Designing a minibinder against YusO

The target is the putative HTH-type transcriptional regulator YusO from Pseudonocardia.

Target sequence: MPEASEQARAVLAGVHAFAHGIDRYRLAVGTRFGLGVPEVVTLTHLAMAGPARAGEVAERTGLSQGSVTALVDRLERRGLVARLRPRDNRRIVLVELTGAGRELTDGLLAAVLPSMAATAAEPGLPEPADLAHGLHRVADMLVELADRDPAQVTPAG

Starting minibinder sequence: SRREKLEKLAEEQAEALYKIYEKYSGRVSKEEFKRLVKEYIRELGYSFLSYDKIKEFLSKLPGVSPEDASQIASEFEFKYVFKFGPLYRALQ

Predicted complex (target, then binder):
């Protein structure tokens, strides 16, 4: 029977394959629309998570604050995003999809949904709600590790 | 009005989130929970609730483990994110 660490390694191999798949797809989308991968990541994030501050975009893209400013400027010039200040807190600047940005991201979703539905219906896969939750849990674990000091393998204590 | 529609959507999100939350915790009453959720939505500029935003909100409540917060957030996102997101964007 597999040990727990063998099972964890198998899951990590799947995560690696998933990362390759998502990177390939993002590059293809970017090429089709004349967008860089960071732009695709930003647009997809805004579609899934809603309006975001520049710091959140920086975290999602791995870019510096200055690079995010330039990225948002490019997307704004393309008419795909806009900056907004919430009425209840005008000191905050959020980046949000425009109507054109929403149309683009809805189109991307529509292009992938039939294949996702067919894949999710395959025998041997978890129920879709459980699969979605598991992906969130793995993502949370990886983000938590990335936020730790990389040199610290075990917590103090 | 636009503000009234945004408040109605905030109420709907709060009700939907409470229905999921109550299965995992009973420490915050329905009335108090929904009031807190609507206040949070207003602080976000009437943004819709997504996985990370819900986790952040729940982390501030007593009696919600990180594991339950993740489960509640993923259930809400799975059921509702494509329902509420477009409605809020149409009103911005």
């Amino acid at each position: 029977m597999p040990e727990a660490s063998e099972q964890a390694r198998a899951v990590l191999a799947g995560v690696h394959a998933f990362a390759h798949g998502i990177d390939r797809y993002r590059l293809a989308v970017g090429t089709r629309f004349g967008l860089g991968v960071p732009e695709v990541v930003t647009l997809t994030h805004l579609a899934m998570a809603g309006p975001a501050r520049a710091g959140e975009v920086a975290e999602r893209t791995g870019l510096s604050q200055g690079s995010v400013t330039a990225l948002v400027d490019r997307l704004e010039r393309r008419g795909l995003v806009a900056r907004l200040r919430p009425r209840d807190n005008r000191r905050i600047v959020l980046v949000e999809l425009t109507g054109a940005g929403r149309e683009l991201t809805d189109g991307l979703l529509a292009a992938v949904l039939p294949s996702m539905a067919a894949t999710a219906a395959e025998p041997g896969l978890p129920e879709p709600a459980d699969l979605a939750h598991g992906l969130h849990r793995v993502a949370d674990m990886l983000v938590e590790l990335a936020d730790r000091d990389p040199a610290q393998v075990t917590p103090a204590g | 009005s636009r503000r009234e529609k945004l408040e109605k959507l905030a109420e709907e999100q709060a009700e939907a989130l409470y229905k999921i939350y109550e299965k995992y915790s009973g420490r915050v009453s329905k009335e108090e929970f929904k009031r807190l959720v609507k206040e949070y939505i207003r602080e976000l500029g009437y943004s819709f609730l997504s996985y990370d935003k819900i986790k952040e909100f729940l982390s501030k409540l007593p009696g919600v483990s990180p594991e339950d917060a993740s489960q509640i957030a993923s259930e809400f996102e799975f059921k509702y994110v494509f329902k509420f997101g477009p409605l809020y964007r149409a009103l911005q």

All structures and effects on binding described here are computed predictions, not measurements.

1. Relative to the starting design, is the binder carrying Lys53Gln and Phe82Leu predicted to bind more tightly or more loosely? Result: Much more loosely. In the starting binder, Lys53 in helix 3 hydrogen-bonds to the backbone of target Ala49, and Phe82 in helix 4 rests against target Met48. The variant cannot be placed reliably on the target. The shorter glutamine and smaller leucine may reach this patch less well, though either mutation could be responsible.

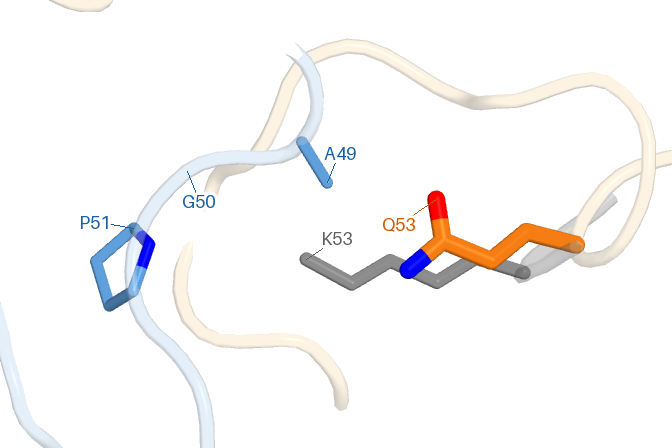
Lys53Gln near target Ala49, Gly50 and Pro51, with the old side chain gray, the new one orange and target residues blue. These views use one predicted model apiece and draw its polar contacts as dashes; the text counts only contacts that most of the models share.

2. Does the variant with Tyr51Trp, Lys55Leu, Glu77Pro and Phe78Asn gain or lose predicted affinity? Result: It loses a great deal. Binder Tyr51 and Lys55, in helix 3, hold target Asp140 through a hydrogen bond and a salt bridge, respectively. In helix 4, Glu77 hydrogen-bonds to target His136, and Phe78 covers target Pro128 and Ala129. No dependable binding mode emerges for the variant. Lost polar pairing, reduced nonpolar surface and a proline inside a helix are all plausible causes.

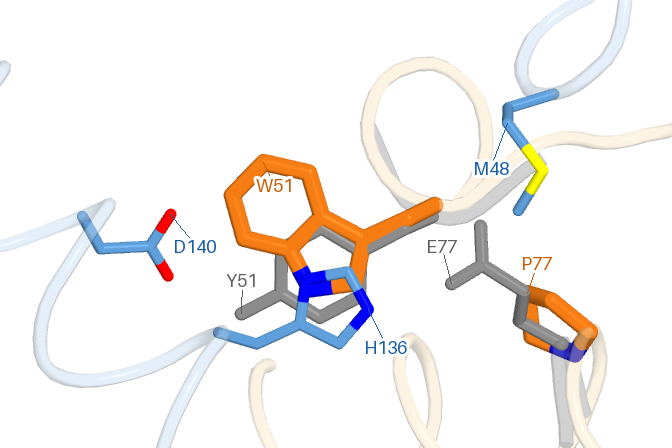
Tyr51Trp and Glu77Pro, overlaid on the earlier design's pose, with target Met48, His136 and Asp140.

3. Would Ser50Ala with Glu77Lys tighten or loosen the modelled grip on the target? Result: Loosen it, severely. Ser50, in a binder loop, lies against target Ala49, and alanine removes its hydroxyl. Lysine reverses the charge facing target His136, which may spoil the hydrogen bond there. The variant's placement is uncertain, so this remains an inference.

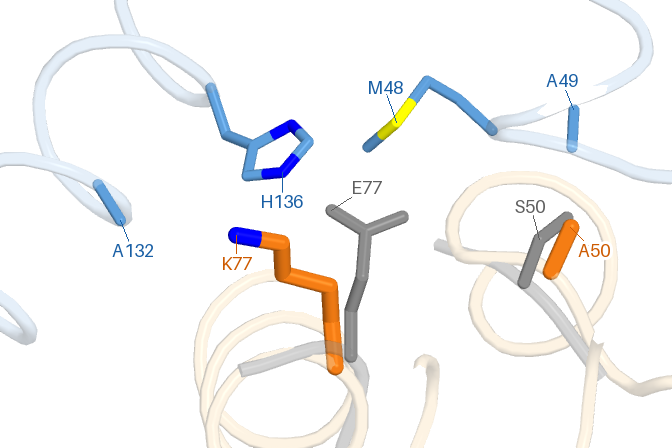
Glu77Lys and Ser50Ala, overlaid on the earlier design's pose, with target Met48, Ala49, Ala132 and His136.

4. Would Tyr46Phe and Ser74Pro be expected to make binding worse or better? Result: Far worse. Binder loop residue Tyr46 has no lasting target contact, whereas Ser74 in helix 4 sits against target His133 and hydrogen-bonds to it. The variant has no convincing docked position. Proline is the likelier culprit, since it removes the serine hydroxyl and tends to distort helices.

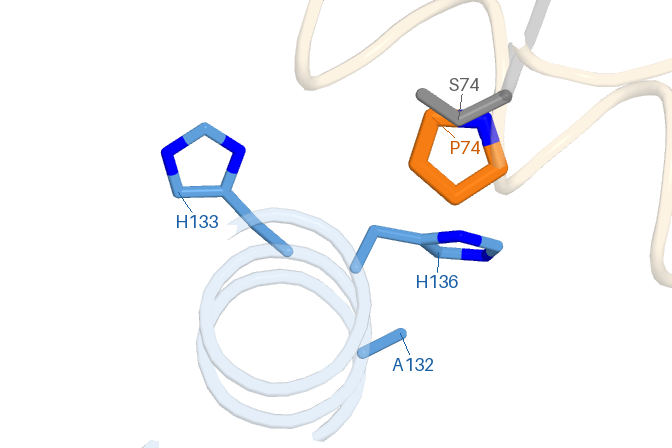
Ser74Pro with target Ala132, His133 and His136.

5. Does combining Tyr46Phe with Lys53Glu reduce the binder's predicted affinity? Result: Yes, it seems to decrease. Again, the new contacts cannot be assigned with confidence. Glutamate cannot donate a hydrogen bond as binder Lys53 does to the backbone of target Ala49. That explanation agrees with the loss in round 1, although the accompanying Tyr46Phe may also contribute.

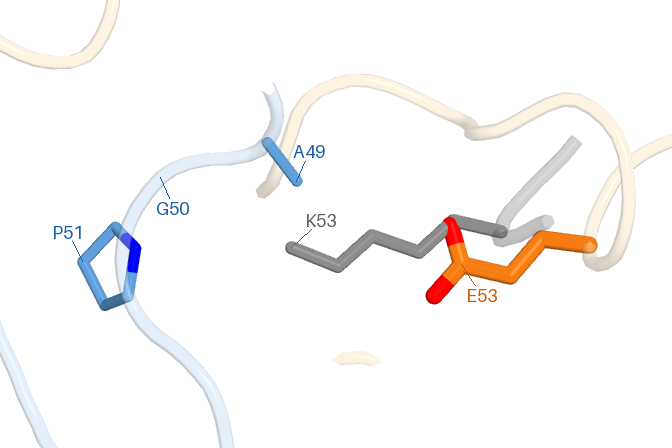
Lys53Glu with target Ala49, Gly50 and Pro51.

6. Do Arg42Asn and Gln71Thr impair computed binding? Result: No; it stays about the same, and the starting design remains the best design so far. Binder position 42, in helix 2, only grazes target Asp88 with either side chain. In helix 4, Thr71 gives up the glutamine's hydrogen bond and most of its contact with target His133. Binder Ser74 also loses its hydrogen bond to that histidine, but binder Ser70 gains one, perhaps compensating.

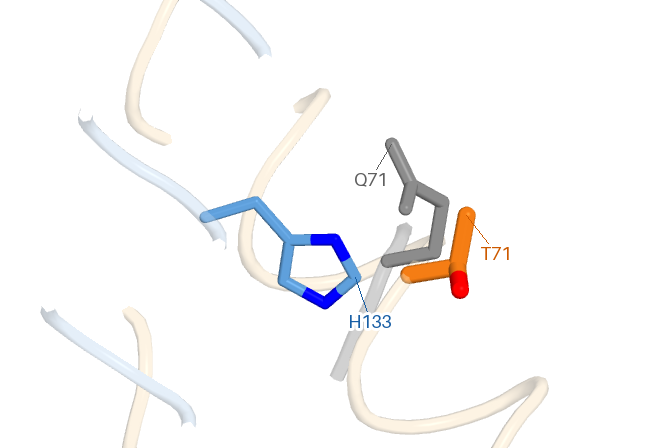
Gln71Thr with target His133.

7. Relative to the best design so far, is the variant with Asp52Gly and Gln71Arg a tighter or a looser binder in the prediction? Result: Tighter, and both mutations are carried forward. Binder Asp52, in helix 3, forms a salt bridge with target Arg60 but also lies near the like-charged target Asp140. Glycine removes both interactions. Binder Arg71 still leans on target His133, without the glutamine's hydrogen bond. Relief of repulsion may outweigh the lost bonds, but neither mutation is tested alone.

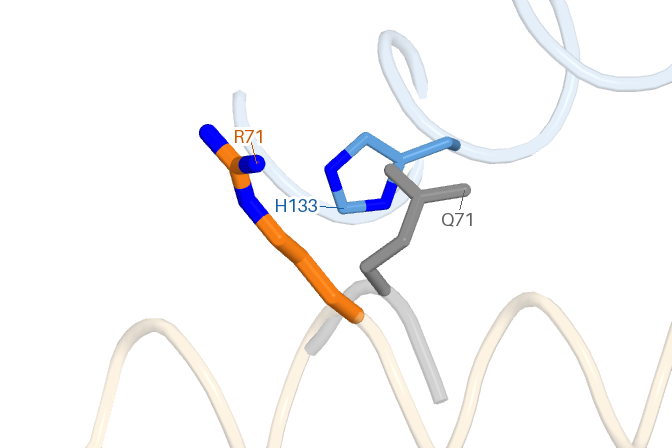
Gln71Arg with target His133.

8. Does the binder gain or lose predicted affinity with Phe48Trp and Gly85Arg? Result: It gains, and both mutations are kept. In the binder's loop, Trp48 preserves the phenylalanine's packing against target Met48, Ala49 and Gly50 and adds a hydrogen bond to the backbone of that methionine, something its ring NH allows. In helix 4, where glycine has no regular partner, Arg85 hydrogen-bonds to the backbone of target Ala47. Binder Arg89 also gains a salt bridge with target Asp106. Both new donors plausibly suit the exposed carbonyls at the end of a target helix.

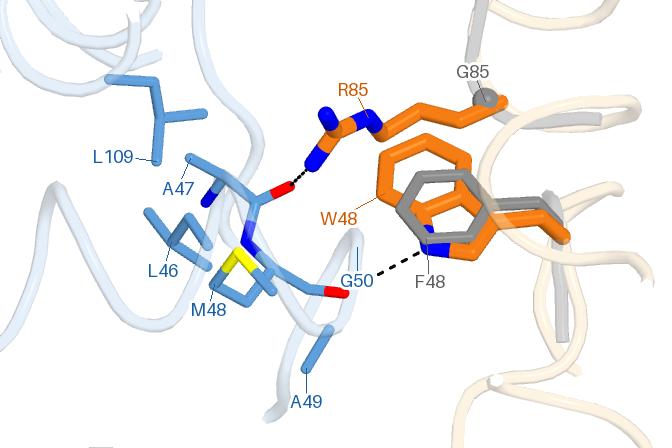
Phe48Trp and Gly85Arg with target Leu46 through Gly50 and Leu109.

9. Would Arg27Lys, Gly45Ala, Phe78Tyr and Val81Thr tighten or loosen the modelled grip? Result: Tighten it, so all four join the best design so far. Binder loop residue Ala45 settles against target Pro86, which glycine only brushes, while Tyr78 retains the packing on target Pro128 and Ala129. Binder positions 27, in a loop, and 81, in helix 4, make no consistent target contact before or after. Elsewhere, binder Glu43 now meets target Asn89, and Arg85 gains a salt bridge with target Asp106. These added contacts may explain the gain, but no single mutation can be credited.

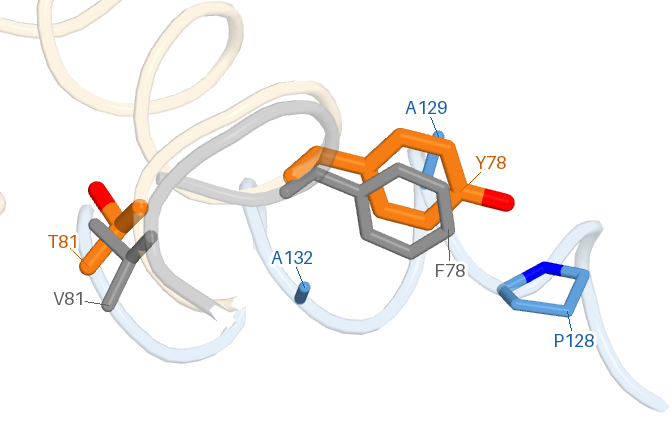
Phe78Tyr and Val81Thr with target Pro128, Ala129 and Ala132.

10. Would Arg3Glu and Leu44Tyr make predicted binding worse or better? Result: About the same, and neither is kept. Binder Arg3, in helix 1, pairs with target Asp88 but sits near the positive target Arg87; Glu3 merely skims that arginine. In helix 2, Leu44 lightly touches target Arg53, Ile92 and Leu94, and tyrosine keeps only the faint Arg53 contact. Binder Ser47 gains packing against target Pro51, while binder Glu43 and Ala45 lose theirs. The gains and losses may cancel.

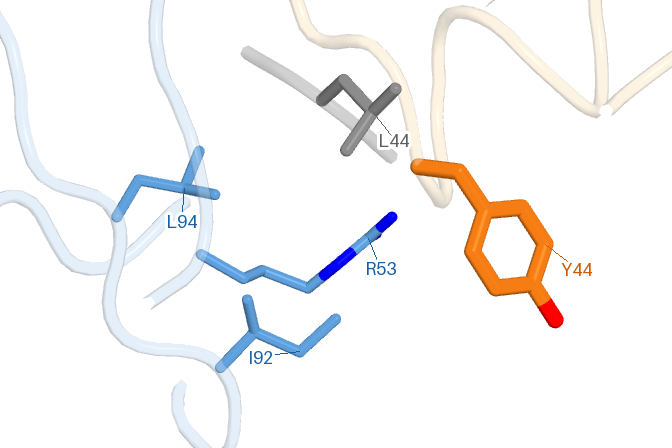
Leu44Tyr with target Arg53, Ile92 and Leu94.

11. Do Lys53Glu and Arg85Val reduce computed affinity? Result: Yes, it seems to fall sharply. In the best design so far, binder Lys53 hydrogen-bonds to the backbone of target Ala49 and Pro51, and Arg85 engages the backbone of target Ala47 and the charge of target Asp106. The variant yields no trustworthy bound structure. Neither new side chain offers a donor or a positive charge, which probably accounts for the loss.

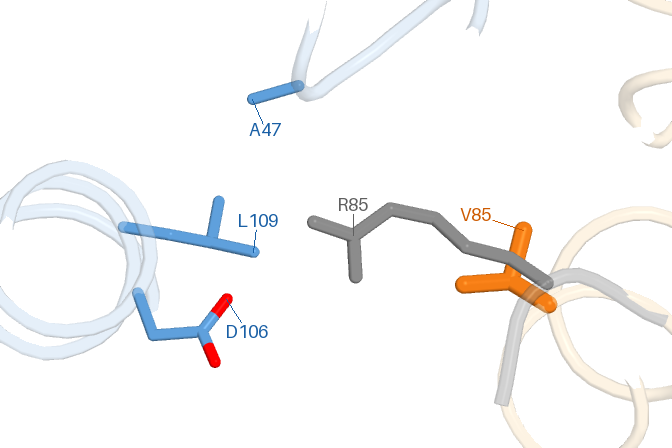
Arg85Val, overlaid on the earlier design's pose, with target Ala47, Asp106 and Leu109.

12. Is the variant with Arg3Glu, Tyr51Arg, Glu56Gln and Tyr78Gly expected to gain or lose affinity? Result: It loses heavily. Binder Glu3 trades the salt bridge with target Asp88 for one with target Arg87, and Arg51 pairs with target Asp140 while staying against target His136. However, Gln56 in binder helix 3 loses the salt bridge to target Arg53, and Gly78 leaves target Pro128 and Ala129 uncovered. Target His133 also loses its packing with binder Arg71 and its hydrogen bond with Ser74. The new charge pairs apparently cannot make up for these losses.

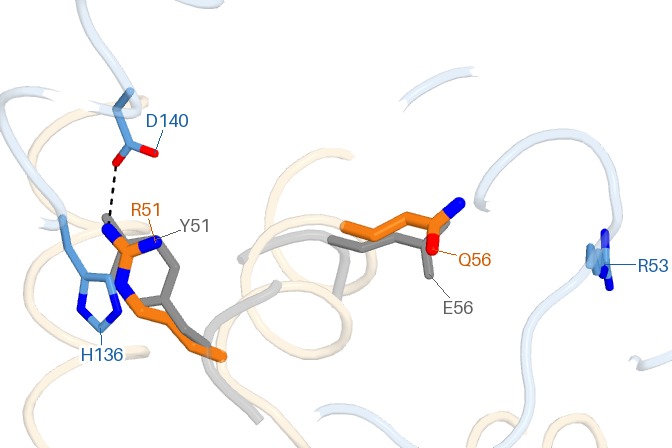
Tyr51Arg and Glu56Gln with target Arg53, His136 and Asp140.

13. Would Tyr46Lys with Ser74Thr tighten or loosen the predicted grip? Result: Loosen it, by a wide margin. Binder Tyr46 makes only glancing contact with target Asp88, while Ser74 nestles against target His133 and hydrogen-bonds to it. Where the variant sits is unclear. Threonine keeps a hydroxyl, but its branch may crowd the histidine or strain the helix; the new loop charge could also be responsible.

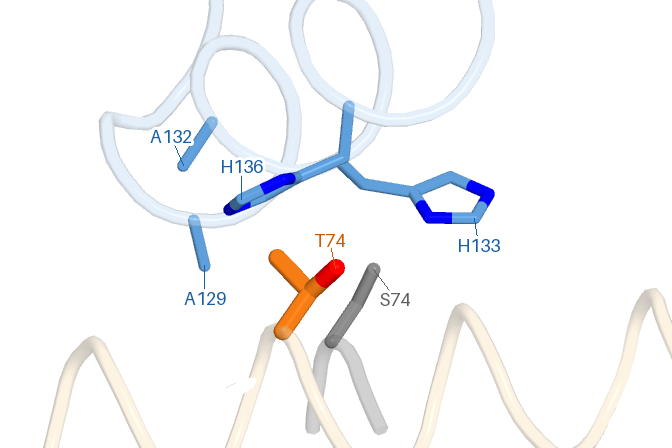
Ser74Thr with target Ala129, Ala132, His133 and His136.

14. Would Ala45Gly and Trp48Phe make modelled binding worse or better? Result: Worse. Both restore starting residues in the binder's loop. Gly45 scarcely reaches target Pro86, and Phe48 keeps its packing but loses the hydrogen bond to the backbone of target Met48. A new hydrogen bond from binder Ser50 to the backbone of target Ala49 seems not to compensate. This suggests that Ala45, Trp48 or both contribute to the earlier gains.

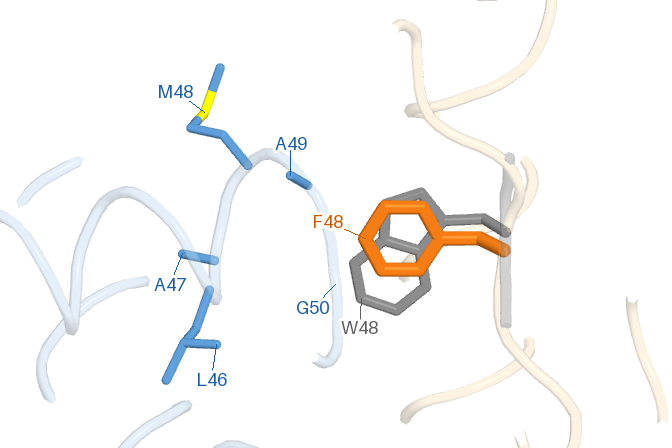
Trp48Phe with target Leu46 through Gly50.

15. Do Tyr78Met and Arg89Trp impair predicted binding? Result: No; it is left roughly intact, and the mutations are not adopted. Binder Met78 keeps contact with target Ala129 but not Pro128. In helix 4, Trp89 gives up the salt bridge to target Asp106, removes a like charge beside target Arg102, and packs against both that arginine and target Leu97. Binder Ser47, Ser50 and Glu77 also gain contacts, so the changes may balance.

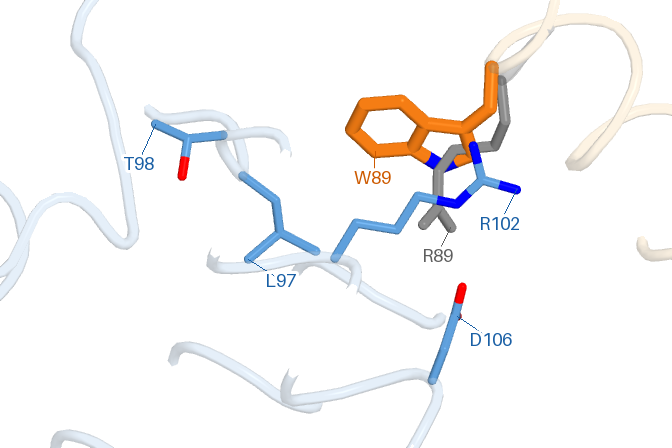
Arg89Trp with target Leu97, Thr98, Arg102 and Asp106.

The best design overall comes from round 9 and is predicted to bind far better than the start. It carries Arg27Lys, Gly45Ala, Phe48Trp, Asp52Gly, Gln71Arg, Phe78Tyr, Val81Thr and Gly85Arg.

Final sequence: SRREKLEKLAEEQAEALYKIYEKYSGKVSKEEFKRLVKEYIRELAYSWLSYGKIKEFLSKLPGVSPEDASRIASEFEYKYTFKFRPLYRALQ

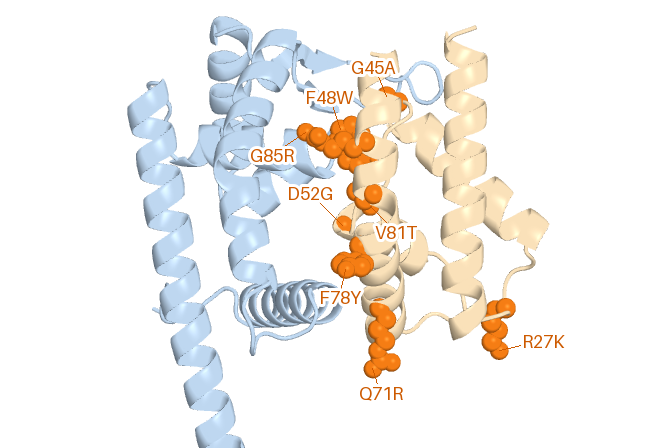
The final complex, with the target pale blue, the binder pale orange and side chains that differ from the start as orange spheres.

The predictions favor a binder that offers hydrogen-bond donors to the target backbone from Ala47 to Pro51. Binder Trp48, Lys53 and Arg85 supply them, with Trp48 and Phe82 also placing aromatic rings against target Met48. Along the target helix bearing His133, His136 and Asp140, they favor a small Ser74, an acidic Glu77, an aromatic donor in Tyr51 and a positive Lys55 on the binder. Binder position 78 appears to need a sizeable, largely nonpolar side chain over target Ala129, while Ala45 offers a methyl group to target Pro86. Binder Glu56 complements target Arg53, as binder Arg85 and the apparently replaceable Arg89 complement target Asp106.

The predictions argue against prolines in binder helix 4, glutamate or glutamine at 53, branching at 74, a positive charge at 77, small or polar residues at 78, loss of the donor at 85, and possibly an acid at 52 beside target Asp140. Because every round combines mutations, each of these single-position preferences is an inference.